Q: How does a binder grip a mostly helical patch where oily and aromatic side chains lie among lysine, arginine and polar amides? The target is a CRAL-TRIO domain-containing protein from a viral metagenome, and the binder is a 94-residue minibinder.

Target: MKYSCPFCALDPLSHSLMEITESNNTLYYYTCPSKAKLYFDVKSILNHYDGVLSEIPENKQWVWVFDSTDFNMKHFLQISVGIELAKLISSKFSGNLQKIIIINPNMYILYVYRLVKPFLNKKLRSIIEMNYECKNIKDVKCSLSK

Starting binder: SQEEKDEAEFLKLVKEAKAKVSEETLEKFVDFFNENFAKNKGKDDAIAFAIFDKEFPEFVKANGLEVLSKAKRELVFRLLRLMLKILLKMQRAQ

In silico complex, binder last:
């Protein structure tokens, strides 16, 4: 059966992680921390990510679009979310992760990246892109369509 | 390096604060921090620290946060002051 997050089933704004589209055997996922009502809840976030990402077929690649819009001190205080996600993705989901695209970067997310970086494996560090030009997922899709 | 020491201390203080202070109460302190940091943007670092050091206890009193133990208030103060130090360093490096 397809994974269904119990929190997002009740309120889809609980954990801002969603599959947006598939193109050329690549799945695109979108996260926006400022849209997530439960960003403080590390366990429920990890369960959501683990459940959803575990369903990606081994023969498909995925791209993670991370939208930093309105990322601020509230999310900065929840640094354990970033650290634990980095550990989960590094240990379990990095093999078929093609790229991590951080859009709308600001001072807070840049510092969070510094704090999270030691918990990323070498592959993940090499595929992270700070993108100052794309403002939304539509822009990202256009830039990658080639 | 001093940056690595500050980062390690920050992670330690965050863990301690979240264990000892409710998320609701921490959010009030974060709101105070955001307002304080924004209004003092562009000031000399020493002045920004002095204003923070003065306004933090005023905020605690004005918002009934003296119900927190002295130890918990000091923990939050150290966390937020370290956050200020880190952010001011980042601003100056730009």

A: It has to cover the oily groups while leaving the polar ones water or a partner. Binder helices 1, 2 and 4 lie against the target's M73, F76, L77, I79, M107, Y108, Y111 and L115, while binder glutamates pair with the target's K74 and R114. All structures and binding effects here are predictions, and experiments might show otherwise.

Q: The binder's N34, in helix 2, only grazes the target's M73 and Y108. Does N34D reduce binding?

A: No, binding is predicted to hold. Aspartate, similar in shape but charged, rests against the target's M73 with no evident benefit. The starting binder remains the best design so far.

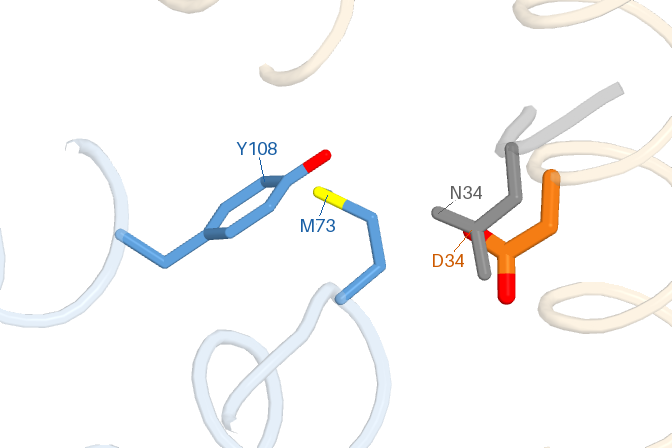
N34D is shown with the old side chain in gray, the new one in orange, and target residues M73 and Y108 in blue. Dashes in these pictures mark polar contacts in a single prediction; the discussion ignores those that don't recur across predictions.

Q: In binder helix 4, L79 brushes the target's L77. How would L79I change engagement with the target?

A: It leaves predicted engagement about the same and is not kept. Isoleucine also makes only glancing contact with L77, so its different branching probably matters little. Elsewhere, the binder's E7 settles against the target's Y111 and R114.

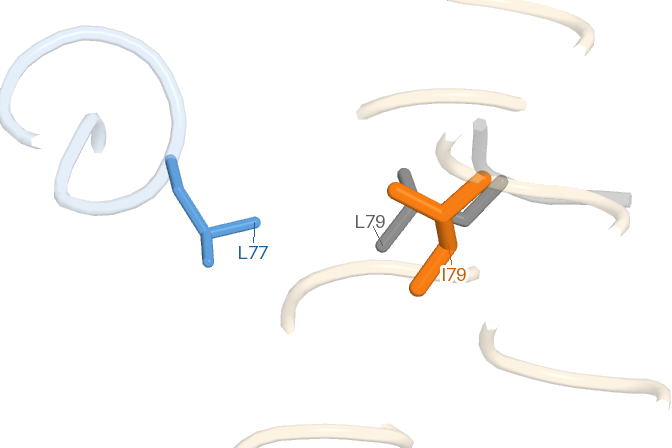
L79I is shown with target residue L77.

Q: L87, in the same helix, sits against the target's M73, M107 and Y108. Would one expect the L87I mutant to bind less well than the best design so far?

A: No, comparable binding is expected. Isoleucine keeps those partners and adds the target's F76, which suggests that either oily side chain fills this space adequately. Leucine stays.

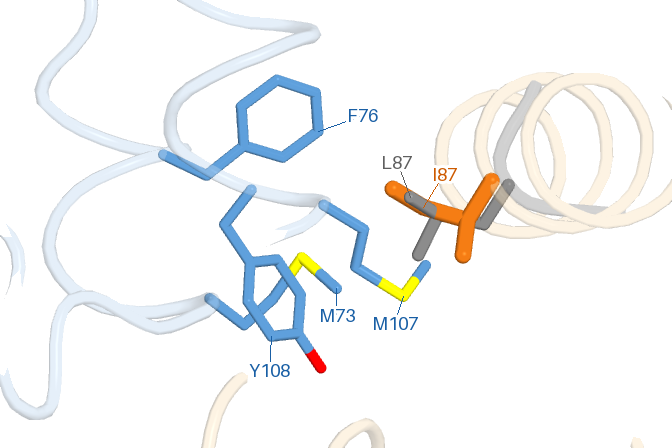
L87I is shown among target residues M73, F76, M107 and Y108.

Q: L11, in binder helix 1, touches the target's I79. Is L11Y worth making?

A: Not for binding, as little change is predicted, so it is set aside. Tyrosine keeps I79, reaches the target's I83 and L115, and hydrogen bonds to the L115 backbone. The cost of stripping water from its hydroxyl may offset the added contact.

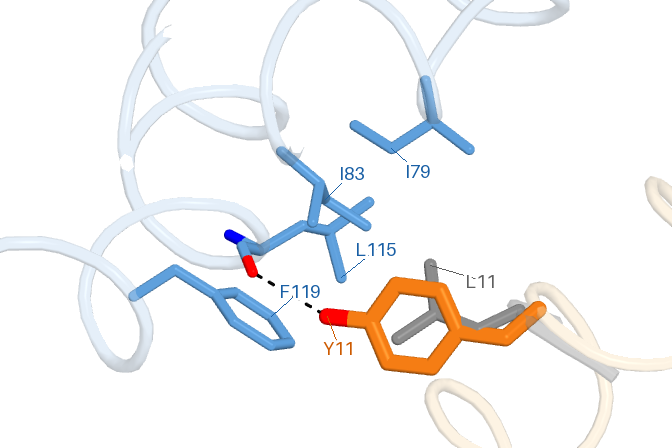
L11Y is shown with target residues I79, I83, L115 and F119.

Q: V30, in binder helix 2, nestles against the target's M73, K74 and L77. Is my colleague right that V30F binds more poorly than the best design so far?

A: Yes, predicted binding is far poorer, and valine stays. The mutant cannot be placed reliably on the target, so its contacts are unknown. A phenyl ring is probably too large for the space that valine occupies.

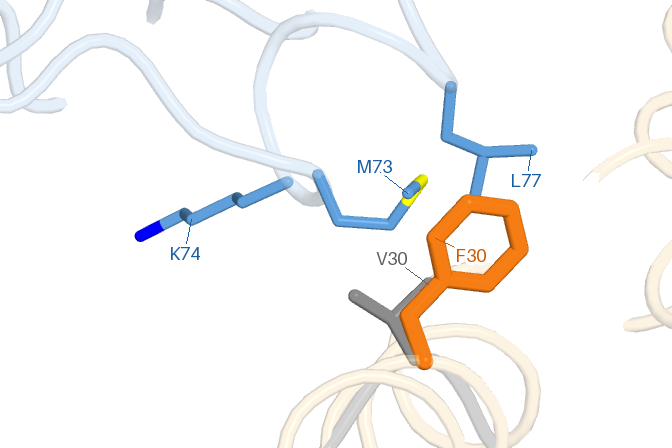
V30F is laid onto the earlier design's pose, beside target residues M73, K74 and L77.

Q: E3, in binder helix 1, forms a salt bridge with the target's R114. Does E3L disrupt association?

A: No, modelled association is essentially unaffected, and the replacement is not kept. Leucine lies against R114, and the binder's E7 gains contact with the target's Y111. The lost bridge may be dispensable because E7 also pairs with that arginine.

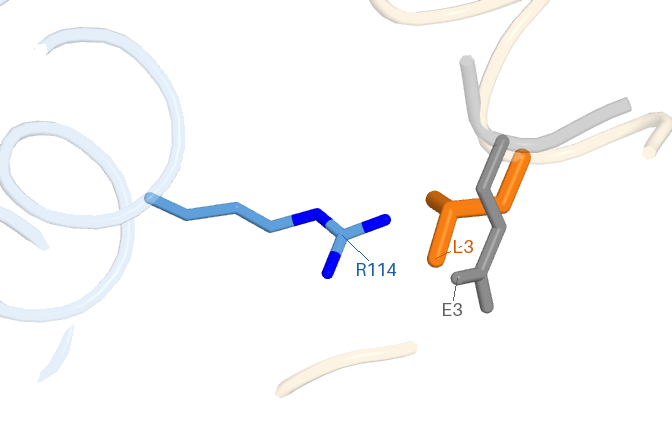
E3L is shown with target residue R114.

Q: M83, in binder helix 4, meets the target's M73 and F76. Does M83Y reduce binding?

A: Yes, it reduces predicted binding, so methionine stays. No dependable bound arrangement emerges. A flexible methionine can plausibly fit between these hydrophobic groups where a rigid ring with a polar tip cannot.

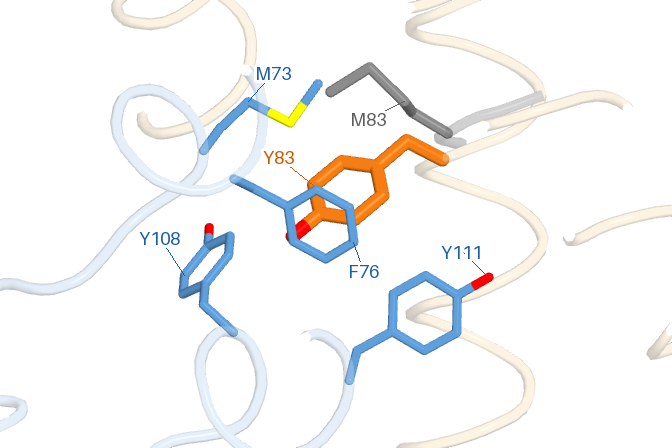
M83Y is shown among target residues M73, F76, Y108 and Y111.

Q: K18, in binder helix 1, hydrogen bonds to the target's Q78. How would K18Y change engagement?

A: It greatly weakens predicted engagement and leaves the binder's position uncertain. Lysine stays. Its slender chain and terminal amine probably reach this target loop in a way that bulky tyrosine cannot copy.

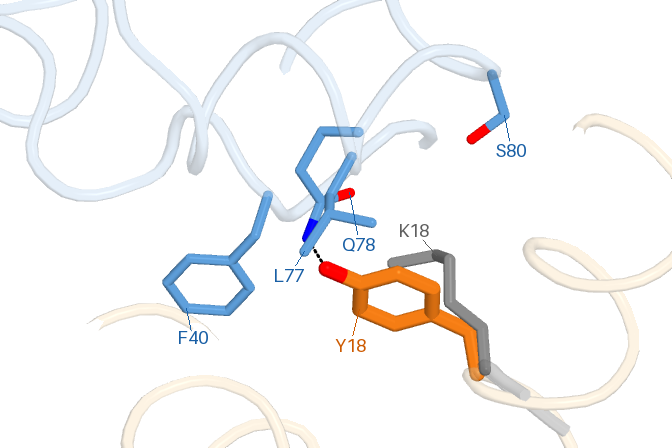
K18Y is shown with target residues F40, L77, Q78 and S80.

Q: F37, in binder helix 2, leans on the target's M107. Would one anticipate weaker binding from F37Y than from the best design so far?

A: No, better binding is predicted, and F37Y is carried forward. Yet the tyrosine has no consistent target contact in this mutant. The binder's E7 now touches and hydrogen bonds to the target's Y111, and the binder's D31 forms a salt bridge with the target's K74. Meanwhile, binder V30 loses target L77, and binder L87 loses target M73. The added hydroxyl may shift how the binder sits, but the contacts give no direct explanation.

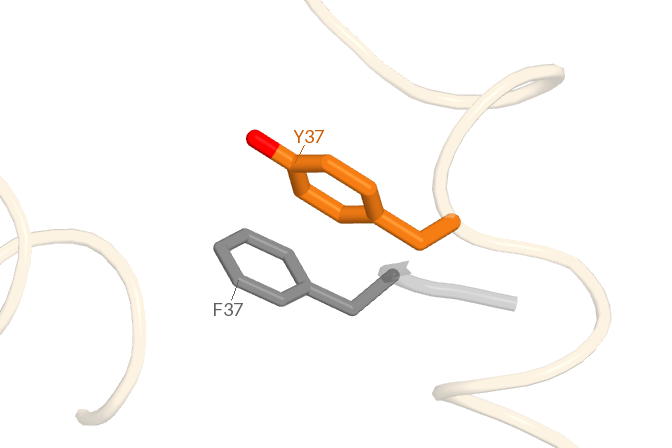
F37Y is shown with the old binder laid onto the new pose and no target residue close enough to draw.

Q: In that design, helix 2's E23 touches the target's F40 and hydrogen bonds to its Q78. Is E23R worth making?

A: Probably, yes. A gain in binding is predicted, making F37Y/E23R the best design so far. Arginine gives up the Q78 bond but stays against F40, where its flat guanidinium group may suit the aromatic ring.

Along helix 2, binder V30 regains target L77, binder F33 meets target Y108, and binder N34 hydrogen bonds to target N72. In helix 1, E7 loses its hydrogen bond to the target's Y111, and F10 and V14 lose the target's I79. Some of the gain may come from a better seating of helix 2.

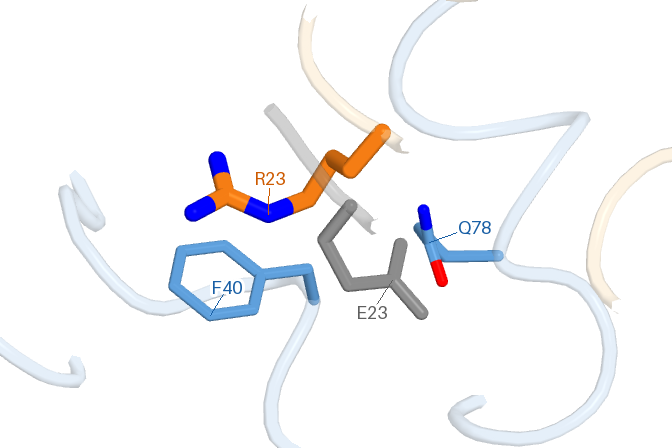
E23R is shown with target residues F40 and Q78.

Q: The binder's R23 now rests on the target's F40. Is it true, as my colleague thinks, that R23K binds more poorly than the best design so far?

A: Yes, the predicted loss is large, and arginine stays. Lysine still touches F40, and the binder's E7 even adds packing against the target's R114, so the contacts do not explain the drop. Positive charge alone seems insufficient, and arginine's reach or flat shape may be what counts.

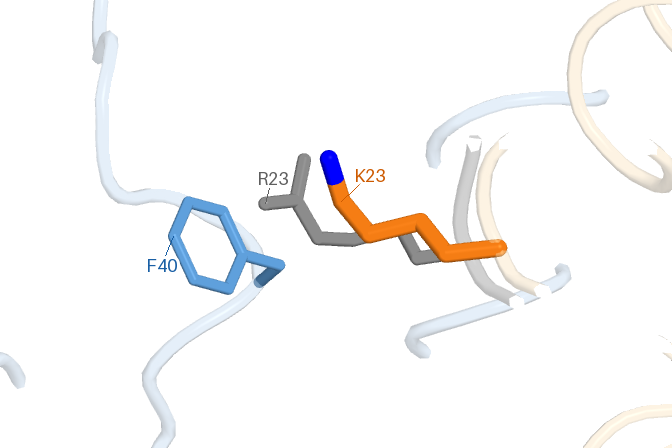
R23K is shown with target residue F40.

Q: E7, in binder helix 1, lies against the target's Y111 and L115 and forms a salt bridge with its R114. Does E7M disrupt association?

A: Yes, association is predicted to weaken, so the replacement is dropped. Methionine preserves the packing on Y111 and L115 but cannot pair with the arginine's charge, which is the likely cost. The hydrogen bond from binder N34 to target N72 also disappears.

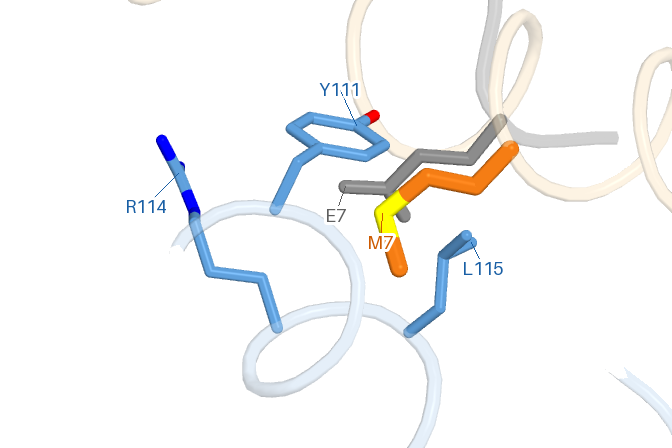
E7M is shown with target residues Y111, R114 and L115.

Q: At that same glutamate, with target partners Y111, R114 and L115, does E7D reduce binding?

A: No, it increases predicted binding, and F37Y/E23R/E7D becomes the best design so far. Aspartate keeps the salt bridge and the packing, and adds a hydrogen bond to Y111. The binder's F10 gains the target's M73 and Y111, and binder L26 reaches target L77. Being one carbon shorter, the acid may let helix 1 sit closer while keeping the charge that methionine lacks.

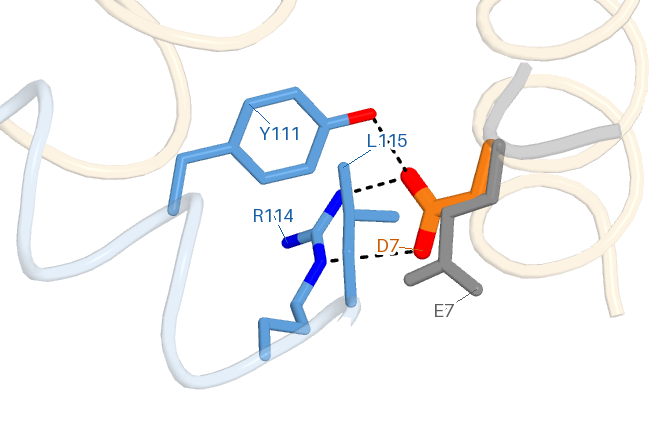
E7D is shown with target residues Y111, R114 and L115.

Q: D44 lies in a binder loop and has no lasting contact with the target. How would D44E change engagement?

A: It weakens predicted engagement, so aspartate stays. Glutamate has no lasting contact either. The binder's E27 and D31 gain contacts with the target's K74, and binder L79 meets target L77. However, binder F10 loses target M73, and the target's L77 loses both its contact with binder L26 and its backbone hydrogen bond from binder K18. A changed loop shape might move the helices, though the cause is unclear.

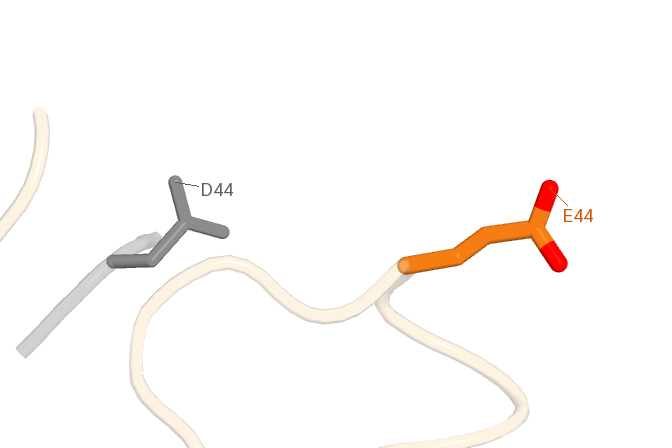
D44E is shown with the old binder laid onto the new pose and no target residue close enough to draw.

Q: M90, in binder helix 4, covers the target's M107, L110 and Y111. Would one expect M90W to bind less well than the best design so far?

A: Yes, much weaker binding is expected, and methionine stays. Tryptophan keeps M107 and L110 but loses Y111. The binder's E3, F10 and L11 also lose packing against the target's R114, M73 and L115, respectively. The large indole may act as a wedge that lifts helix 1.

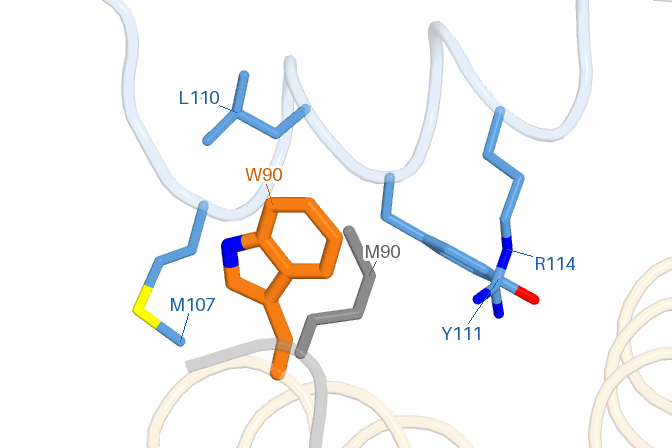
M90W is shown among target residues M107, L110, Y111 and R114.

Q: Back in binder helix 1, L11 now touches the target's I79 and L115. Is L11F worth making?

A: Probably not, since binding is predicted to fall, and leucine stays. The ring keeps both partners and adds the target's I83, while binder E27 and D31 gain contacts with target K74. But binder F10 trades the target's M73 and Y111 for I79, and binder K18 loses its bond to the target's L77 backbone. The ring may unsettle its neighbors. L11Y could be neutral because of its hydrogen bond, or because it sits in the starting design.

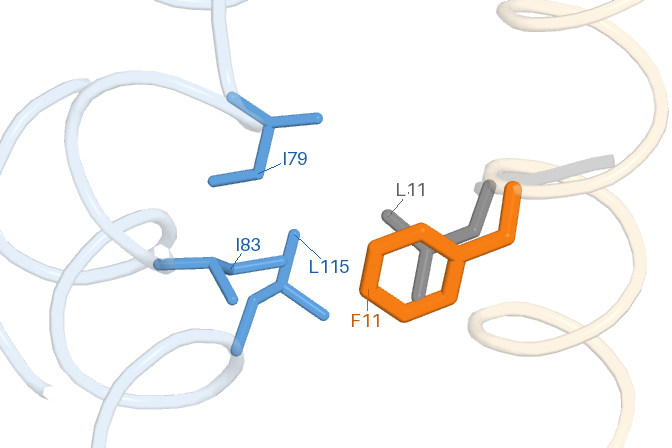
L11F is shown with target residues I79, I83 and L115.

Q: How do the designs compare overall?

A: The best is E7D/E23R/F37Y, which is predicted to bind far better than the start and has a confidently modelled interface. In this design, Y37 does touch the target, at Y108.

Its sequence is: SQEEKDDAEFLKLVKEAKAKVSRETLEKFVDFFNENYAKNKGKDDAIAFAIFDKEFPEFVKANGLEVLSKAKRELVFRLLRLMLKILLKMQRAQ

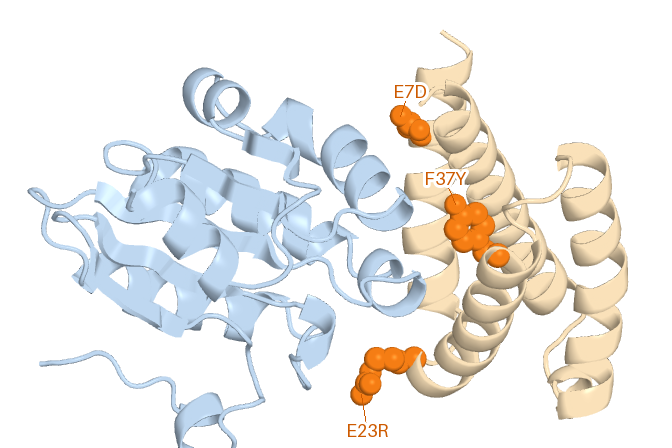
The whole final complex shows the target in pale blue and the binder in pale orange, with the E7D, E23R and F37Y side chains as orange spheres.

Q: What does this target want from a binder?

A: The predictions favor a closely fitted hydrophobic core. Binder F10, L11, V14, L26, V30 and F33 cover the target's M73, F76, L77, I79 and L115, while binder M83, I86, L87 and M90 meet the target's M107, Y108, L110 and Y111. Binder position 30 appears to need a compact side chain, and positions 83 and 90 a flexible one. Positions 79 and 87 accept leucine or isoleucine.

Around that core, they favor a short acid at binder position 7 for the target's R114 and Y111, lysine at 18 for its Q78 and L77 backbone, arginine at 23 for its F40, and tyrosine at 37 near its Y108. The acid at position 3 seems optional.

They argue against aromatic bulk at binder positions 18, 30, 83 and 90, and against phenylalanine at 11, methionine at 7, lysine at 23 and glutamate at 44. Extra contact alone does not ensure better predicted binding, so a side chain is best judged together with its effect on the rest of the interface.